The target is the endoribonuclease YbeY from unclassified Gammaproteobacteria.

Target sequence: MNNLDLEVIIQNNSLSDYIPSIKKISSWLGHIPDRMIDKYVTIRIVDELESKDINLRYRKIDRATNVLAFPSGNMALVEIEEALPLGDLVICAPLLEKEAISENKTLDSHWAHILIHGILHLIGYDHEQPLKADIMEDLESRILLEIGFDDPYS

Starting binder sequence: SDELDRLIARMAAMSDAELRAYGGGDAERLQALFQLTMLRLKQYVLEARRTGSPRVKRLVEIAKKASKSLYVVSFQVDFDAPN

All structures and effects described here were computed, and none was measured by experiment.

## Round 1: Y71A

Y71A was predicted to be highly damaging. In the fourth helix of the starting binder, the parent for this round, Tyr71 lay against the target's Tyr40 and Pro85 and hydrogen-bonded to its Asp88. Alanine has neither ring nor hydroxyl, which probably explains why the variant could not be placed reliably on the target.

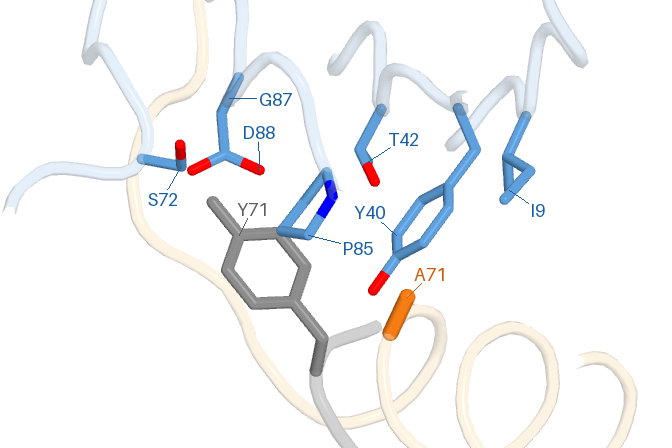
Y71A on the parent's pose near target Tyr40, Pro85 and Asp88, with the old side chain gray, the new one orange and target residues blue. In every panel, a dashed line is a polar contact in that particular model; the description keeps to bonds found in a majority of the models.

## Round 2: L39M and Q76S

Together, L39M and Q76S were predicted to impair binding severely. Binder Leu39, in the third helix, had only grazed target Leu77 and Val78, while binder Gln76, in the fourth, had rested on target Gln11. Serine may be too short to reach that neighbor, but no dependable complex emerged and neither substitution could be singled out.

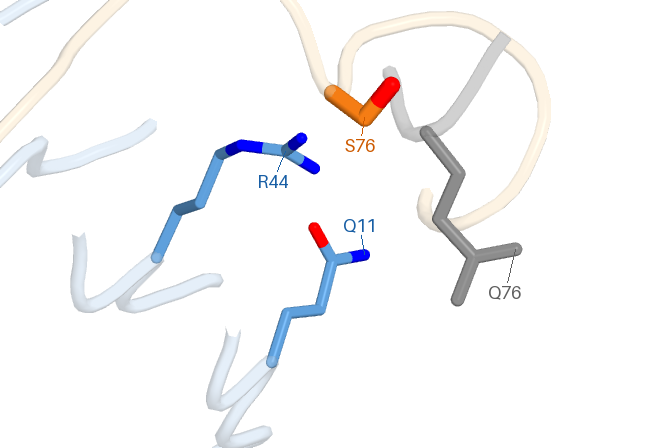
Q76S on the parent's pose, with target Gln11 and Arg44.

## Round 3: K64F and F75L

The combination of K64F and F75L was predicted to be tolerated, scoring about level with the parent. In the fourth helix, binder Lys64 had formed a salt bridge with target Asp38 and touched target Glu82 and Ala83, and binder Phe75 had leaned on target Asp88.

The variant sat differently: its Phe64 met the target's Arg44, Ile54 and Val90, and its Leu75 had no consistent partner. A new hydrophobic contact may have offset the lost ones. The parent was retained.

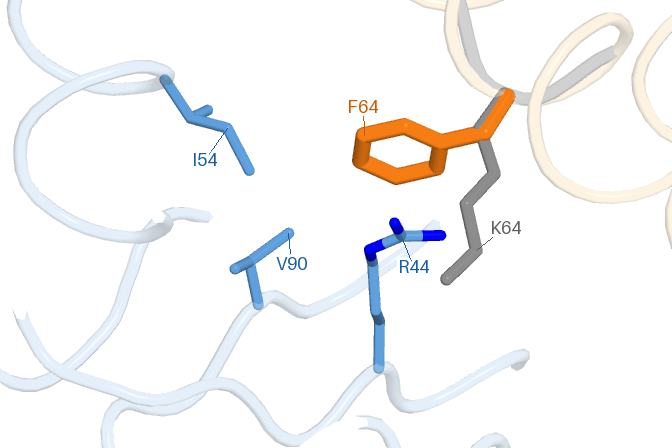
K64F with the old binder laid onto the new pose, beside target Arg44, Ile54 and Val90.

## Round 4: D16N

D16N came out far behind in the prediction. Binder Asp16, in the second helix, had no lasting contact with the target, yet replacing its charge with a neutral amide left the binding mode uncertain. The contacts do not explain this result.

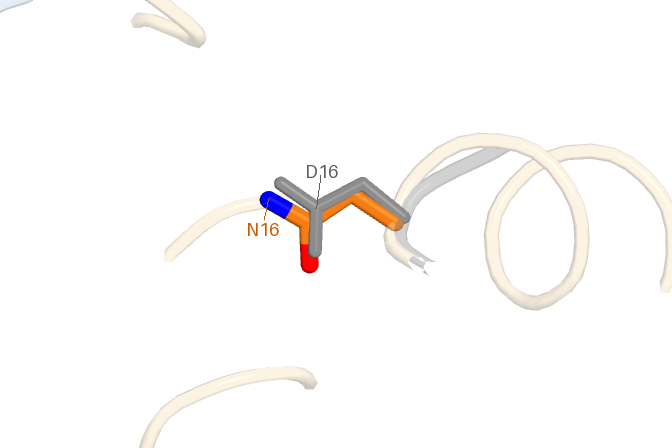
D16N on the parent's pose, with no target residue close enough to be drawn.

## Round 5: D78V

The prediction for D78V was strongly unfavorable. Late in the fourth helix, binder Asp78 had made a backbone hydrogen bond with target Arg57 and a hydrogen bond with target Tyr58. Valine's side chain cannot hydrogen-bond, and its branching suits helices poorly. Either could explain why no convincing pose was found.

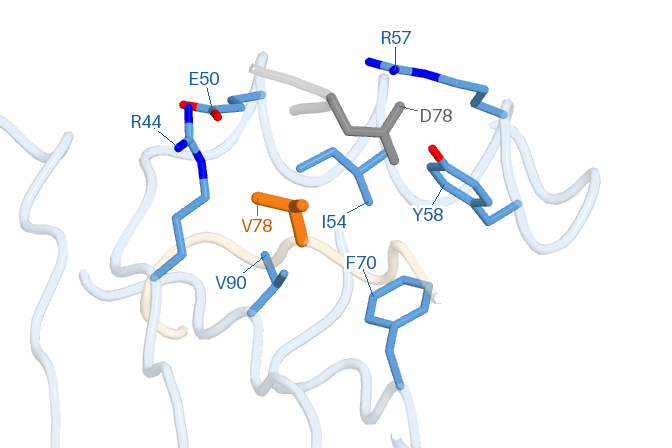
D78V on the parent's pose, near target Ile54, Arg57 and Tyr58.

## Round 6: Q76H and F79V

Q76H with F79V was predicted to be very damaging. Besides altering the binder's contact with target Gln11, the pair removed binder Phe79, whose ring had nestled among the target's Arg44, Ile54, Tyr58, Phe70 and Val90. Valine would probably underfill this largely hydrophobic site, although the variant had no reliable pose and histidine may have contributed.

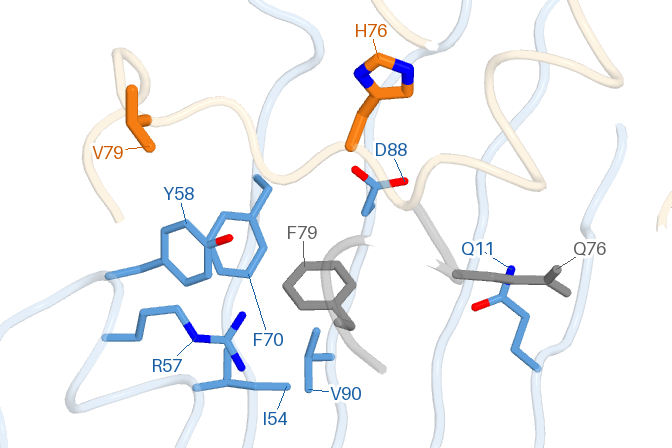
F79V and Q76H on the parent's pose, with target Gln11, Ile54, Tyr58, Phe70 and Val90.

## Round 7: S67D and D78E

Introducing S67D and D78E together put the variant far behind in the prediction. Binder Ser67, in the fourth helix, had just brushed target Tyr40 and Ala83, while binder Asp78 had bonded to target Arg57 and Tyr58. One substitution added a charge at the edge of the interface and the other lengthened an existing acid. No trustworthy complex resulted, and this round could not separate their effects.

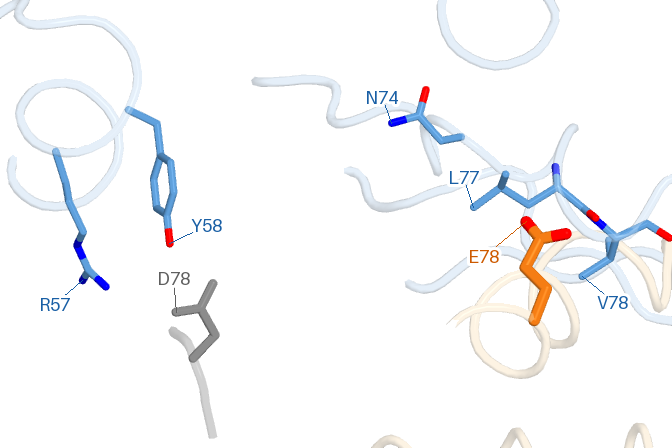
D78E on the parent's pose, with target Arg57 and Tyr58 among the residues drawn.

## Round 8: F75K and N83S

F75K and N83S were jointly predicted to improve binding greatly. Binder Phe75 had merely lain against target Asp88, whereas Lys75 kept that contact and added a salt bridge. At the binder's C-terminus, Asn83 had hydrogen-bonded to target Arg57, and Ser83 bonded to target Asp53 instead.

An amine is a more natural partner for a carboxylate than a phenyl ring is, but the gain belonged to the pair. This variant became the parent.

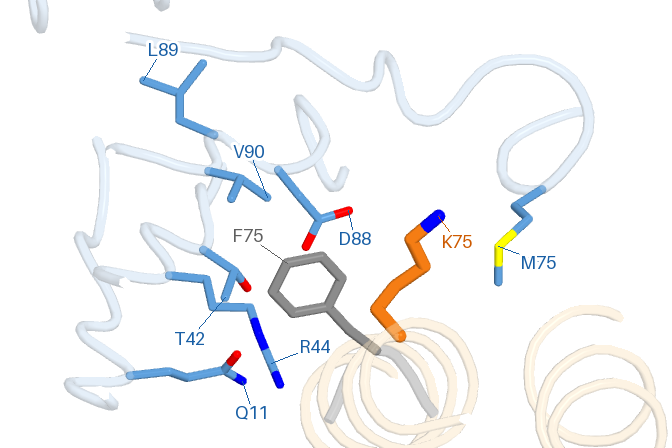
F75K among target Thr42, Arg44, Met75 and Asp88.

## Round 9: F79I

F79I was predicted to impair binding sharply. Binder Phe79 had touched the target's Arg44, Ile54, Tyr58, Phe70, Asp88 and Val90. Ile79 kept only the packing against Arg44 and a backbone hydrogen bond with target Arg57, and binder Tyr71 also lost touch with target Ser72. As with valine earlier, hydrophobicity alone seemed insufficient: the site apparently needed the ring's reach and flat shape.

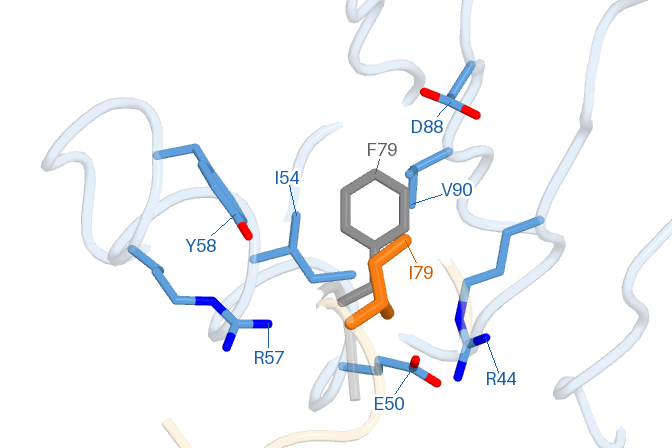
F79I with target Arg44, Ile54, Arg57, Tyr58 and Val90.

## Round 10: K64N

In the prediction, K64N fell far behind the parent and gave no well-defined complex. Binder Lys64 had paired with target Asp38 and lain along target Glu82 and Ala83. Short, neutral asparagine cannot form that salt bridge, and presumably offered nothing like the alternative hydrophobic contact that phenylalanine made in round 3.

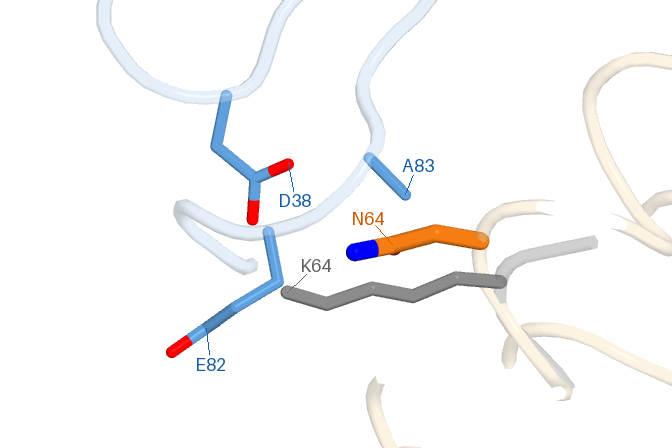
K64N on the parent's pose, with target Asp38, Glu82 and Ala83.

## Round 11: R49Q and Y71N

R49Q combined with Y71N was predicted to be severely damaging. Binder Arg49, in the third helix, had formed a salt bridge with target Glu82. Binder Tyr71 had touched the target's Tyr40, Ser72 and Pro85 as well as bonding to Asp88. The amides gave up a charge and a ring, and either loss might account for the absence of a credible pose.

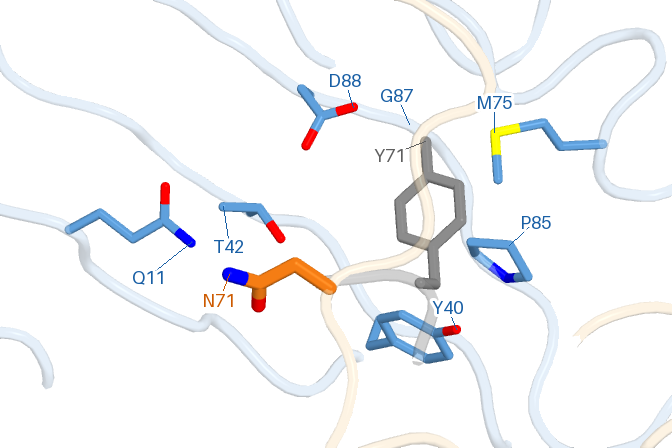
Y71N on the parent's pose, near target Tyr40, Pro85 and Asp88.

## Round 12: Y71M

Y71M was predicted to impair binding heavily, and the variant's placement was uncertain. Methionine is long and hydrophobic, but it cannot donate the hydrogen bond that binder Tyr71 gave to target Asp88. Its flexible chain was probably also a poor substitute for a flat ring against target Tyr40 and Pro85.

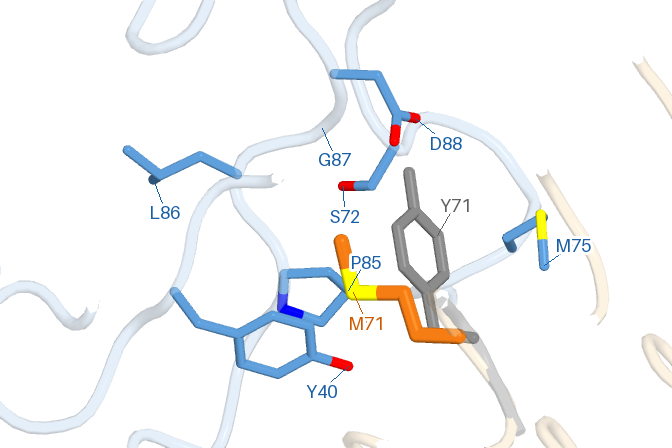
Y71M on the parent's pose, near target Tyr40, Ser72, Pro85 and Asp88.

## Round 13: D78E

On its own, D78E came out ahead in the prediction. Like the aspartate, binder Glu78 made a backbone hydrogen bond with target Arg57 and a hydrogen bond with target Tyr58, so the contacts do not explain the gain. Glutamate's longer reach or greater helix propensity may have helped.

This cast suspicion on S67D in round 7, although the parent had changed since then. D78E was carried forward with F75K and N83S.

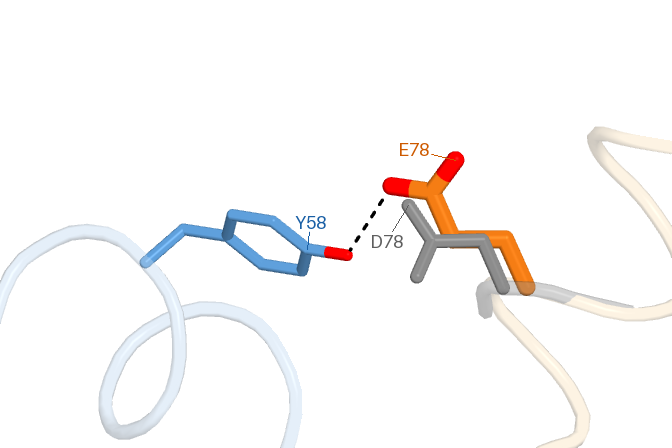
D78E beside target Tyr58.

## Round 14: K42Y and V45T

A large loss was predicted for K42Y with V45T, both in the third helix. Binder Tyr42 still lay on target Ile80 but lacked the salt bridge that Lys42 had made with target Glu79. Binder Val45 had touched target Glu82, whereas the more polar Thr45 found no regular partner. A new salt bridge between binder Lys64 and target Glu82 apparently did not make up for these losses.

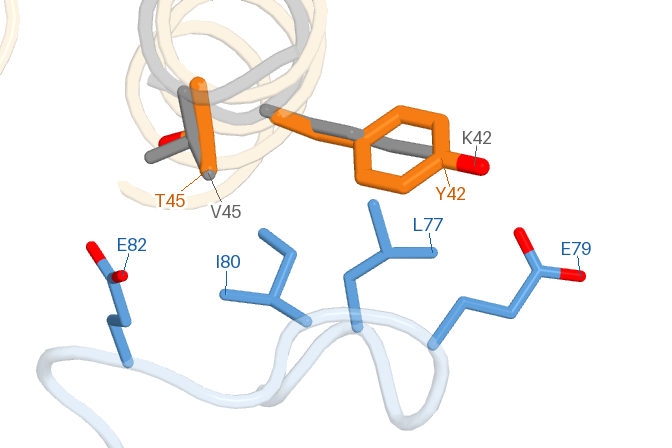
K42Y and V45T with target Leu77, Glu79, Ile80 and Glu82.

## Round 15: Y71Q

Y71Q was predicted to be strongly damaging. Binder Gln71 still reached target Tyr40 and Pro85, but lost the tyrosine's contacts with target Ser72, Met75 and Asp88, including the hydrogen bond. The binder shifted, bringing its Met38 onto target Met75 and its Val45 onto target Ile80. Being able to donate a hydrogen bond was evidently not enough without tyrosine's length and shape.

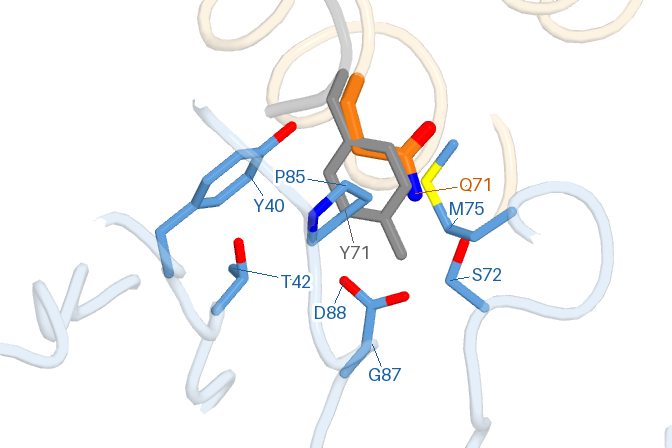
Y71Q among target Tyr40, Ser72, Met75, Pro85 and Asp88.

## Round 16: Y71H

With Y71H, the design came out far behind in the prediction. Binder His71 likewise touched only target Tyr40 and Pro85, and binder Phe79 lost its contact with target Asp88. Histidine is both aromatic and polar, but it was probably too short to bond to Asp88 as the tyrosine hydroxyl had.

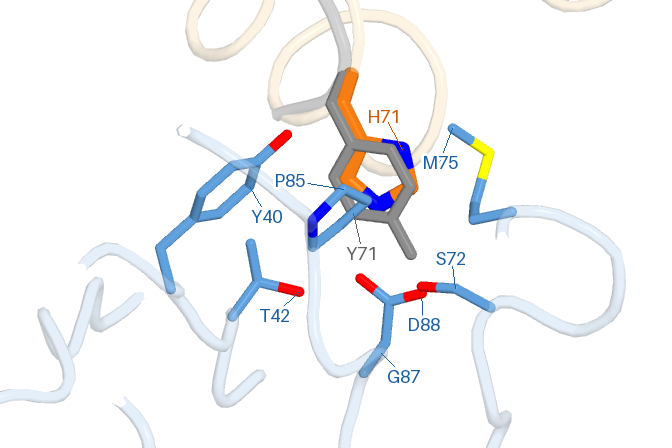
Y71H among target Tyr40, Ser72, Met75, Pro85 and Asp88.

## Round 17: V45I and Y71W

The pair V45I and Y71W was predicted to impair binding badly. Both enlarged a binder side chain, one resting on target Glu82 and the other spanning target Tyr40, Pro85 and Asp88. Tryptophan is broader than tyrosine and holds its donor group elsewhere, so it may have fitted poorly. No reliable pose was obtained, and a role for isoleucine could not be excluded.

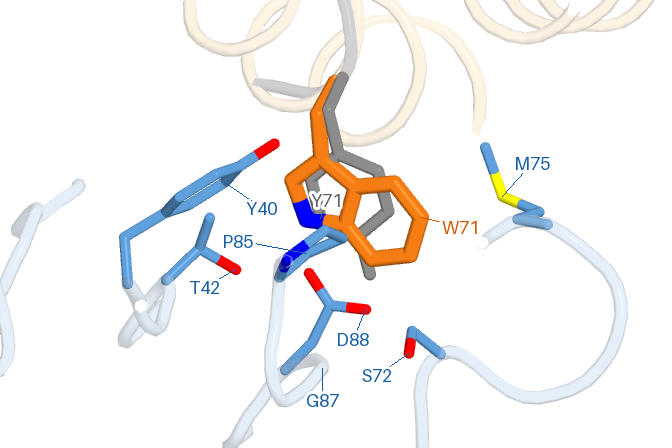
Y71W on the parent's pose, near target Tyr40, Met75, Pro85 and Asp88.

## Round 18: M38R and K75R

M38R and K75R together were predicted to be advantageous. In the third helix, binder Met38 had touched target Leu77. Arg38 instead lay along target Val78 and Ile80 and hydrogen-bonded to the backbone of target Ile80, Glu82 and Ala83. Binder Arg75 preserved the lysine's salt bridge with target Asp88 and also reached target Met75, while binder Glu78 gained packing against target Tyr58.

Arginine suits such a loop because its stem can cover nonpolar side chains while its tip donates to exposed carbonyls. Neither substitution was tested alone, so they shared the credit, and both were kept.

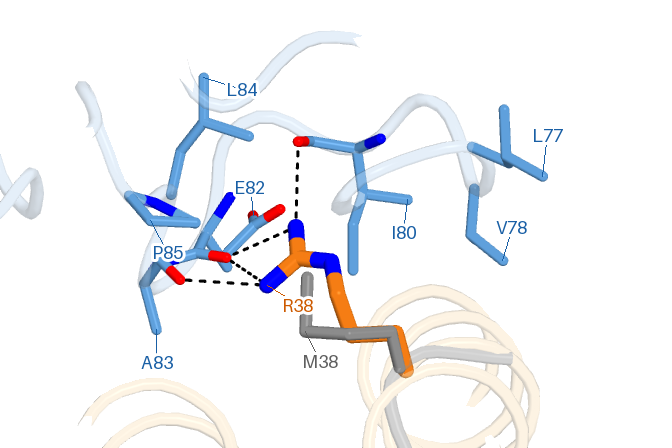
M38R with target Leu77, Val78, Ile80, Glu82 and Ala83.

## What the target wants

The best design came from round 18 and carried M38R, K75R (originally Phe75), D78E and N83S. It came out far ahead of the starting binder in the prediction, with a confidently modelled interface.

Final binder sequence: SDELDRLIARMAAMSDAELRAYGGGDAERLQALFQLTRLRLKQYVLEARRTGSPRVKRLVEIAKKASKSLYVVSRQVEFDAPS

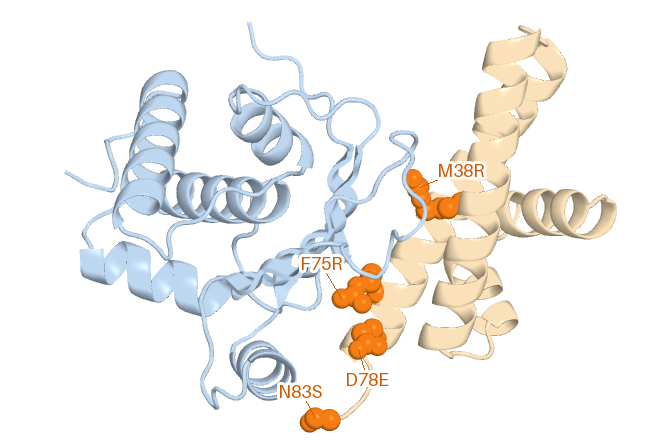
The final complex, with the target pale blue, the binder pale orange and side chains that differ from the start as orange spheres.

The predictions favor two aromatic anchors on the binder's fourth helix. Tyr71 covers target Tyr40 and Pro85 while bonding to target Asp88, and Phe79 fills the site lined by target Ile54, Tyr58, Phe70 and Val90.

Around them, the predictions favor positive side chains facing the target's acids: binder Lys64 at Asp38, Lys68 at Glu7, Arg49 at Glu82, and lysine or arginine at position 75 against Asp88. Near the binder's C-terminus, the preferred arrangement has Glu78 bonding to target Tyr58, Asp80 pairing with target Arg44 and Ser83 bonding to target Asp53. Along the target loop from Met75 to Pro85, it combines packing by binder Phe34, Leu41, Lys42 and Val45 with hydrogen bonds from binder Arg38 to the loop's backbone. Several of these preferences rest on paired substitutions or on contacts alone.

The predictions argue against replacing the binder's Tyr71, even with another aromatic, and against a branched aliphatic residue at position 79, valine at 78 or asparagine at 64. They also advise caution away from the interface, where even D16N was predicted to be highly damaging.